# A nanobody against a MucBP domain-containing protein of Streptococcus suis

The target sequence, which may represent one domain of this Streptococcus suis protein: AHAPENGVVKEGEQTITYEYKEKVETPVVKTGSVVARYVIEGTEDEIADDKSVKPTDTPVDEPYGDTPPATITKDGKTYELVRTRTNEGDAPSNGTVVEGEQTITYEYKEKVETPV

The starting nanobody (VHH): DVQLVESGGGLVQAGGSLRVSCAASGRTSSINGMGWFRQAPGKEREFVAAITWRGGNTYYADSVKGRFTISRDSAKNTVYLQMNSLKPEDTAVYYCAANRRSYYDMLTNAEKYDYWGQGTQVTVSS

Predicted complex (target, then binder):
Amino acid sequence: AHAPENGVVKEGEQTITYEYKEKVETPVVKTGSVVARYVIEGTEDEIADDKSVKPTDTPVDEPYGDTPPATITKDGKTYELVRTRTNEGDAPSNGTVVEGEQTITYEYKEKVETPV
Amino acid sequence: DVQLVESGGGLVQAGGSLRVSCAASGRTSSINGMGWFRQAPGKEREFVAAITWRGGNTYYADSVKGRFTISRDSAKNTVYLQMNSLKPEDTAVYYCAANRRSYYDMLTNAEKYDYWGQGTQVTVSS
Repeated sequence: AHAPENGVVKEGEQTITYEYKEKVETPVVKTGSVVARYVIEGTEDEIADDKSVKPTDTPVDEPYGDTPPATITKDGKTYELVRTRTNEGDAPSNGTVVEGEQTITYEYKEKVETPV
Repeated sequence: DVQLVESGGGLVQAGGSLRVSCAASGRTSSINGMGWFRQAPGKEREFVAAITWRGGNTYYADSVKGRFTISRDSAKNTVYLQMNSLKPEDTAVYYCAANRRSYYDMLTNAEKYDYWGQGTQVTVSS
């Protein structure tokens, strides 16, 4: 009977072919990443390094969730969280992984004394 | 707005190598993916390669896998396409494009890209 197992021939003679058999096919798994970024409200000015919420080899459909810090300090200034941005190109802070990359954008405003 | 400027095109012998570059300027923090497309005379524009901006995930058309490499230099807001083992059928105008989304289906479909460069000619002679 035919066991065409081939295509599995490899270099090296490591393959001990006992009649073929059997390697279980491993499905191709689609993957994606999720990254969070921290910007000043209404701008693209970043006030902290990106955070990897899900790394690049995360399987598609895996749930993700992230909670941003309430405040960020940069250059002696304190910034307070305003919102998770929902513009085109922005991902929600909770969802599922899709193939490619999703970027969550958290917006912050500087905490300042309000003059009168 | 984002402006994209390609450079590095030229004439090269079959089997040779060439590196094209795409420099982005303007509101570049809104970019989440960048890609290369090409168009030969009389043919439709086709996907070549793409990269996600923050995670660096790369994707390639089957016709260029193993020969072309996309990379980025985030400090310079620049994307590169290293083209090795070039063939006459790689002759085309190569366009850089930028996308506010980086989902796979958005990166491989020219109609989903928001910003385009003017193109750079690559000619591979036999």

The site is a largely acidic surface of strands and loops. The binder's CDR2 and CDR3 loops converge on target Glu99, Gly100 and Glu101. CDR2 also reaches target Ser33, Val35, Arg37, Glu46 and Asp50, while CDR3 extends to target Glu88 and CDR1 lies beside target Glu44.

Numbering is sequential along each chain rather than by an antibody scheme, and residues not marked as the target's belong to the binder. Each variant is compared with the parent sequence, the best design up to that point. All structures and outcomes are computed, so experiments might show otherwise.

## 1. S29G/G55S

The S29G/G55S variant is predicted to be a far stronger binder than the starting nanobody. In CDR1, Ser29 rests against target Glu44 and hydrogen-bonds to its backbone, whereas Gly29 bonds through its own backbone to target Arg37. In CDR2, Ser55 keeps glycine's backbone bond to target Glu101 and adds hydrogen bonds to target Ser33 and Glu101.

A small hydroxyl plausibly suits this polar spot, but neither substitution can be credited alone. Both are carried forward.

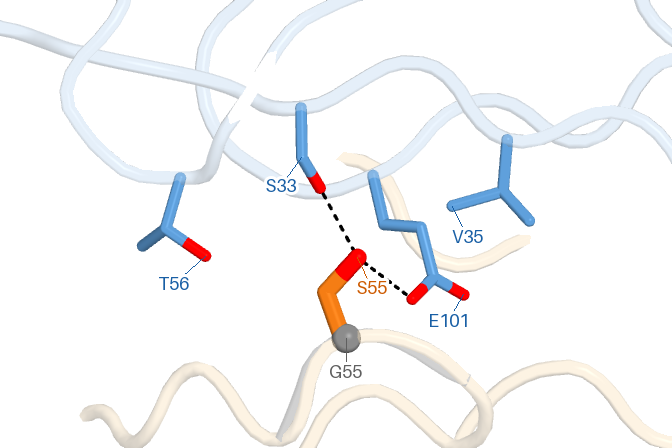
G55S beside target Ser33, Val35, Thr56 and Glu101, with the old side chain gray, the new one orange and target residues blue. In every panel, a dashed line is a polar contact in that particular model; the text goes by what most predictions agree on, which may be fewer bonds.

## 2. N57I

The binder carrying N57I is expected to outperform the parent sequence. Asn57 in CDR2 hydrogen-bonds to target Ser33, Thr56 and the Gly100 backbone. Isoleucine gives up these bonds but stays against target Thr56, and Arg100 gains contact with target Glu88.

Exposed hydrogen bonds compete with water, so nonpolar contact with threonine may be worth more here. Ile57 is retained.

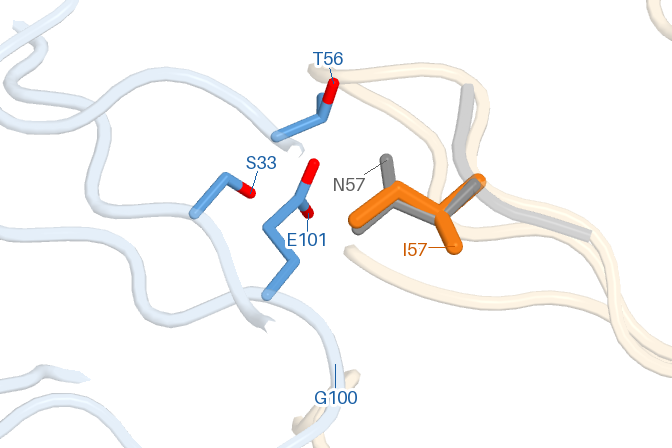
N57I with target Ser33, Thr56, Gly100 and Glu101.

## 3. Y104H

The prediction for Y104H is roughly affinity-neutral. At this CDR3 position, tyrosine and histidine both lie against target Glu99 and pair with it backbone to backbone. Either ring apparently serves, and the parent sequence keeps Tyr104.

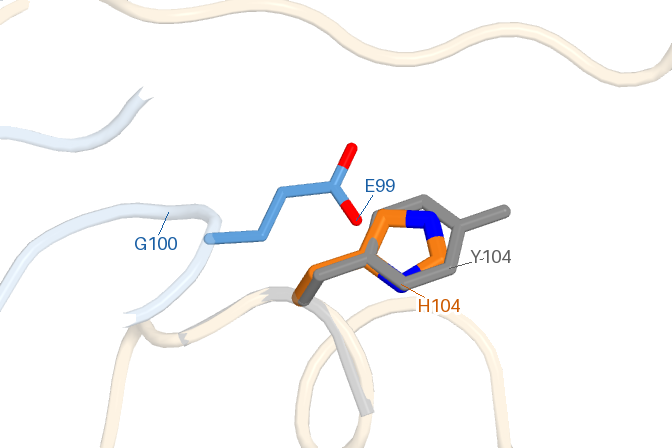
Y104H next to target Glu99 and Gly100.

## 4. N32G/S102D

Set against the parent sequence, N32G/S102D is a far weaker predicted binder. Asn32 in CDR1 only grazes the target, but Ser102 in CDR3 is tied to target Glu101 by backbone and side-chain hydrogen bonds. The variant cannot be placed reliably, so its contacts are unknown.

Aspartate may be repelled by that glutamate, and glycine may loosen CDR1. The effects cannot be separated, and neither substitution is kept.

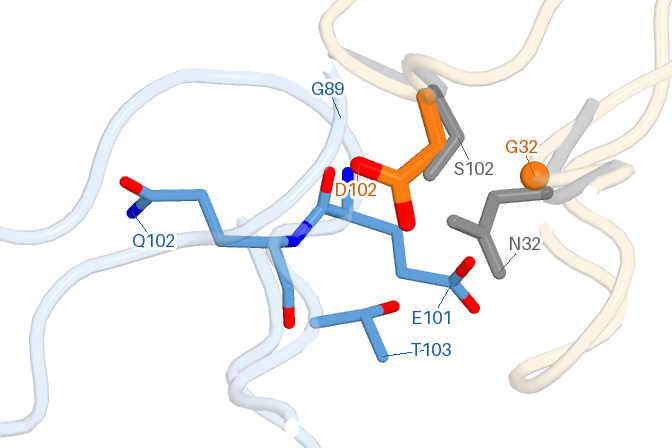
N32G/S102D laid onto the earlier design's pose, with target Gly89, Glu101, Gln102 and Thr103.

## 5. R54V

With R54V, the binder falls far below the parent sequence in modelled binding. Arg54 in CDR2 lies across target Val35, Arg37, Glu101 and Thr103 and forms salt bridges with target Glu46 and Asp50, which probably offset the like charge of target Arg37.

No dependable binding mode emerges for the variant, presumably because valine lacks both the reach and the charge. Arg54 stays.

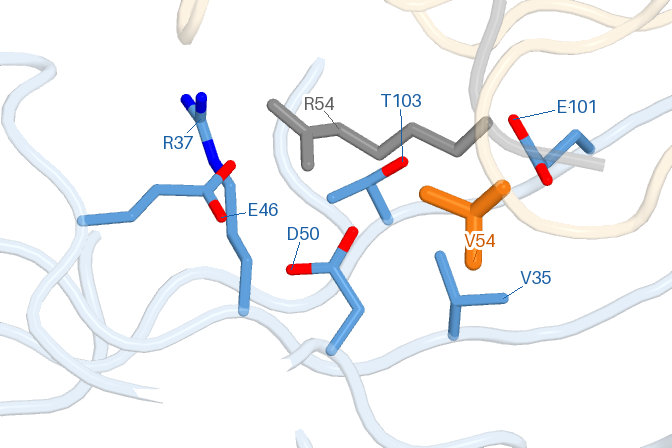
R54V among target Val35, Arg37, Glu46, Asp50, Glu101 and Thr103.

## 6. W53N/R101A

W53N/R101A is computed to be strongly affinity-reducing. Position 53 in CDR2 only brushes target Glu101, before and after. In CDR3, alanine removes the packing and salt bridge between Arg101 and target Glu88, leaving a faint contact with target Gly89. Ser30 gains contact with target Glu44, but Thr52, Arg54 and Arg100 all lose interactions.

The lost charge pair is a plausible cause, although tryptophan may also support the shape of CDR2. The pair is discarded.

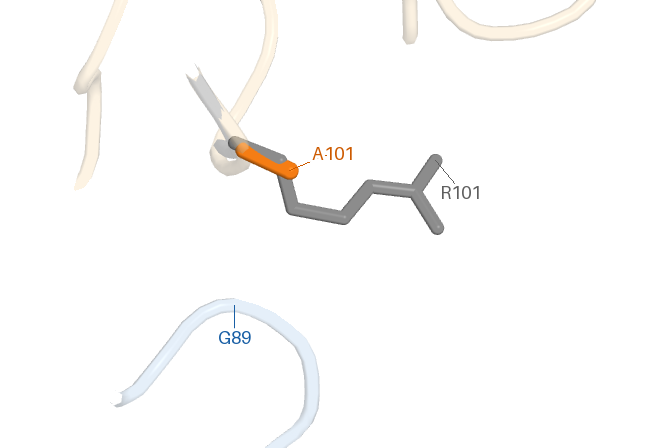
R101A near target Gly89, with the old binder laid onto the new pose.

## 7. S102T

The S102T variant is a weaker predicted binder than the parent sequence. Threonine preserves the bonds to the backbone of target Glu101 but loses the one to its side chain. Among other shifts, Ser55 gains packing against that glutamate, Tyr59 loses packing against target Gly100, and Arg100 loses a salt bridge to target Glu88.

The added methyl group may keep the hydroxyl from its best orientation. Ser102 remains.

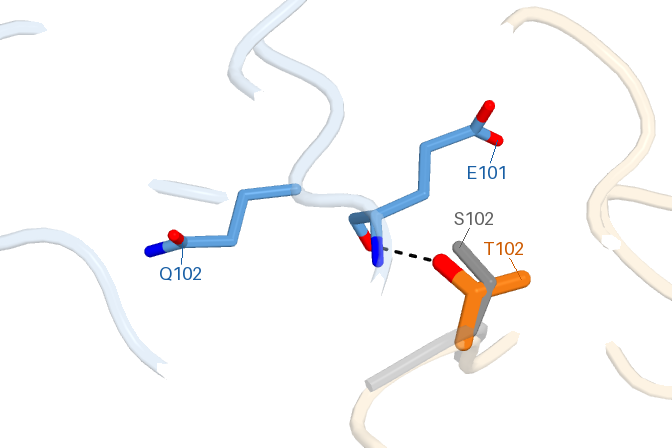
S102T beside target Glu101 and Gln102.

## 8. I57S

Carrying I57S, the binder is expected to underperform the parent sequence. Serine scarcely reaches target Thr56, on which isoleucine rests. Thr52 also loses its hydrogen bond to target Glu101, and Arg54 and Arg100 lose some packing.

Together with the asparagine result, this suggests that position 57 prefers nonpolar bulk. Ile57 stays.

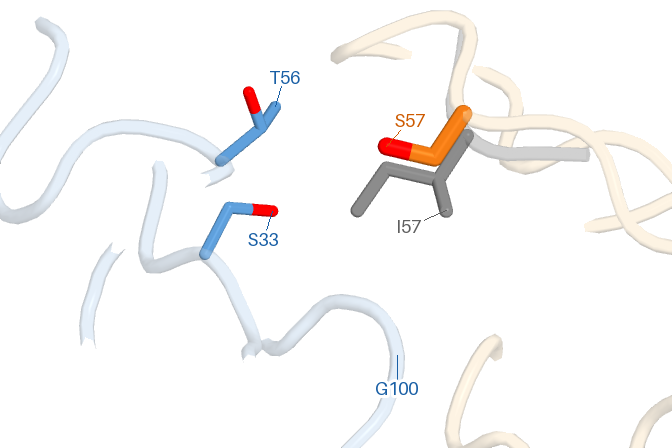
I57S with target Ser33, Thr56 and Gly100.

## 9. S55R

The modelled effect of S55R is a large loss of affinity. Ser55 links target Ser33 and Glu101, while the arginine variant has no trustworthy placement. A positive charge might seem suited to an acidic site, but arginine is probably too large for this space. It is not adopted.

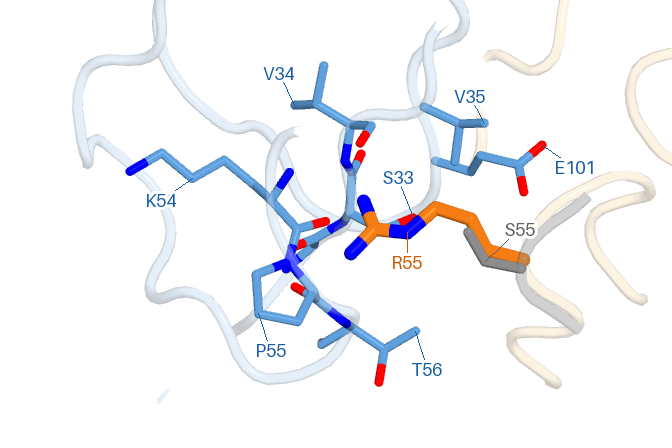
S55R laid onto the earlier design's pose, with target residues including Ser33, Val35, Lys54, Thr56 and Glu101.

## 10. Y103S

Compared with the parent sequence, Y103S is predicted to be a stronger binder. This CDR3 residue keeps its backbone pairing with target Glu101 but no longer leans on target Val98, and Arg100 loses its salt bridge to target Glu88.

These losses do not explain the gain, though they suggest the ring is dispensable. Ser103 joins the parent sequence.

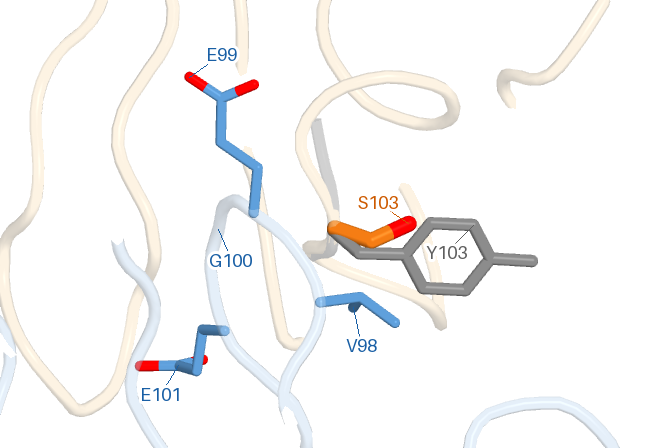
Y103S along target Val98, Glu99, Gly100 and Glu101.

## 11. S102H/Y104N

The binder bearing S102H/Y104N trails the parent sequence by a wide margin in computed binding. His102 leaves target Glu101, bonding instead to the backbone of target Gly89 and touching target Gln102 and Thr103. Asn104 makes no lasting contact where tyrosine pairs with target Glu99, and Tyr59 lets go of target Gly100.

CDR3 appears to slip from its backbone pairing, and either substitution could be responsible. Neither is retained.

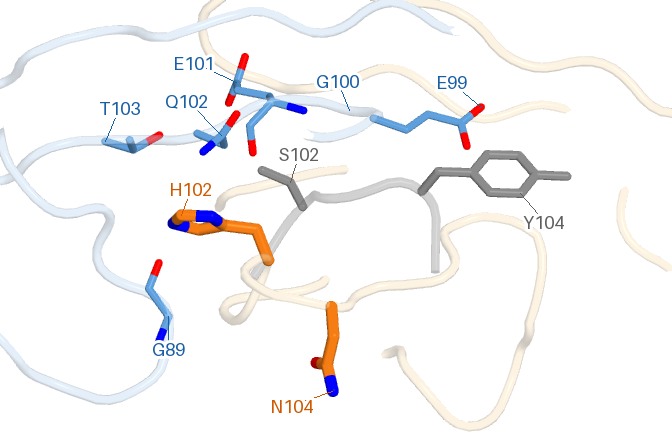
S102H/Y104N with target Gly89 and the stretch from Glu99 to Thr103.

## 12. S55R

In the Ser103 background, S55R is predicted to be sharply affinity-reducing. The hydroxyl that bonds to target Ser33 and Glu101 is removed, and again the complex has no well-defined geometry. The change in CDR3 seems not to relieve the presumed crowding in CDR2, so Ser55 stays.

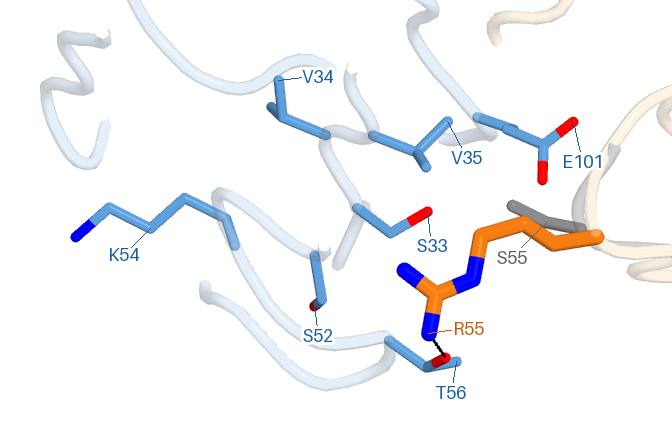
S55R amid target residues including Ser33, Val35, Ser52, Lys54 and Glu101.

## 13. S102T

Made next to Ser103, the S102T variant is a weaker modelled binder than the parent sequence. Threonine again misses the side-chain bond to target Glu101, and Ser103 loses its backbone pairing with the same residue. The recurring loss suggests that this position has little tolerance for branching. Serine is kept.

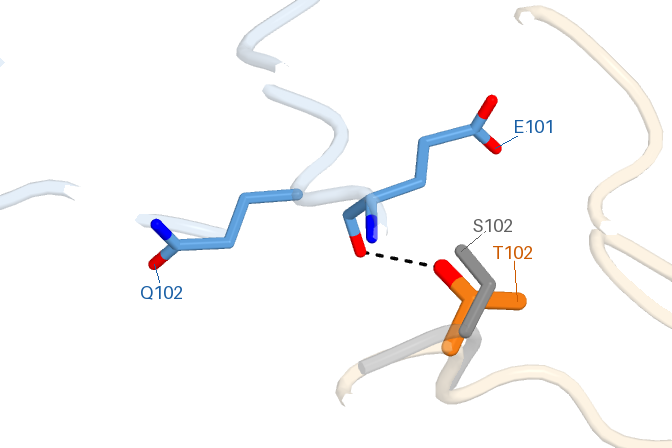
S102T against target Glu101 and Gln102.

## 14. N32R

With N32R, the binder is expected to perform far worse than the parent sequence. Asn32 now sits against target Thr103, whereas the variant's position on the target is uncertain. A long cationic side chain may crowd the interface or be repelled by target Arg37 and the binder's own Arg54. Asn32 remains.

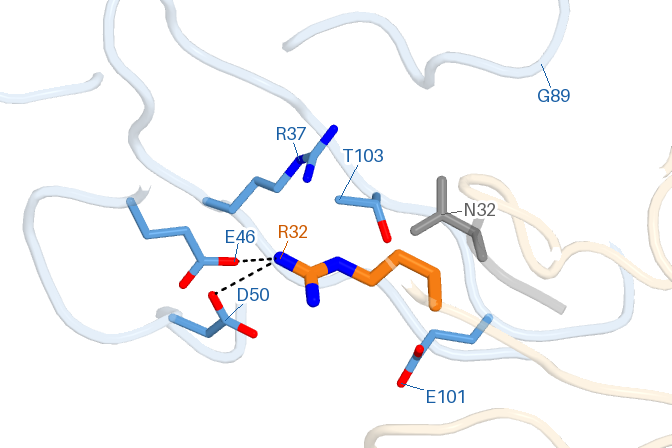
N32R with target Arg37, Glu46, Asp50, Gly89, Glu101 and Thr103.

## 15. R54S

R54S is computed to reduce affinity greatly. Serine cannot replace the salt bridges from Arg54 to target Glu46 and Asp50, and no credible arrangement of the complex results. Since a short polar residue fails as valine does, length and positive charge probably matter here. Arg54 is retained.

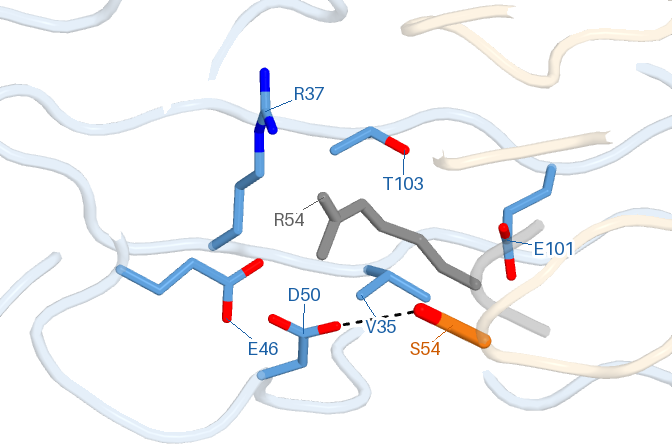
R54S among target Val35, Arg37, Glu46, Asp50, Glu101 and Thr103.

## The resulting design and what the target favors

The best design overall carries S29G/G55S/N57I/Y103S and is predicted to bind far better than the start, with a confidently modelled interface.

Its sequence: DVQLVESGGGLVQAGGSLRVSCAASGRTGSINGMGWFRQAPGKEREFVAAITWRSGITYYADSVKGRFTISRDSAKNTVYLQMNSLKPEDTAVYYCAANRRSSYDMLTNAEKYDYWGQGTQVTVSS

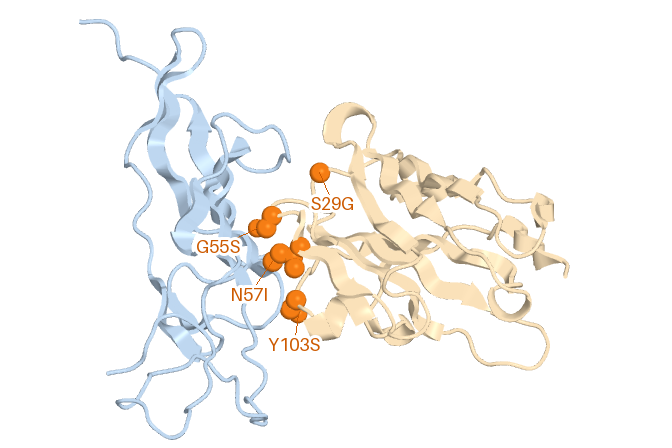
The whole final complex, with the target pale blue, the binder pale orange and side chains that differ from the start as orange spheres.

The predictions favor a binder that surrounds target Glu101 with small hydroxyl side chains, here Thr52, Ser55 and Ser102. They also favor backbone pairing between binder positions 102 to 104 and target Glu101 and Glu99, with Tyr59 holding the intervening target Gly100. Serine is preferred to tyrosine at 103, while tyrosine or histidine serves at 104. Nonpolar isoleucine suits position 57, against target Thr56. Gly29 is compatible with this interface, though its own contribution is untested.

Positive charge is favored where it can reach an acidic partner: Arg54 with target Glu46 and Asp50, and probably Arg101 with target Glu88. The acidic surface does not reward it everywhere, however. The predictions argue against arginine at binder positions 32 and 55, a short neutral residue at 54, and enlarging Ser102, even by a methyl group.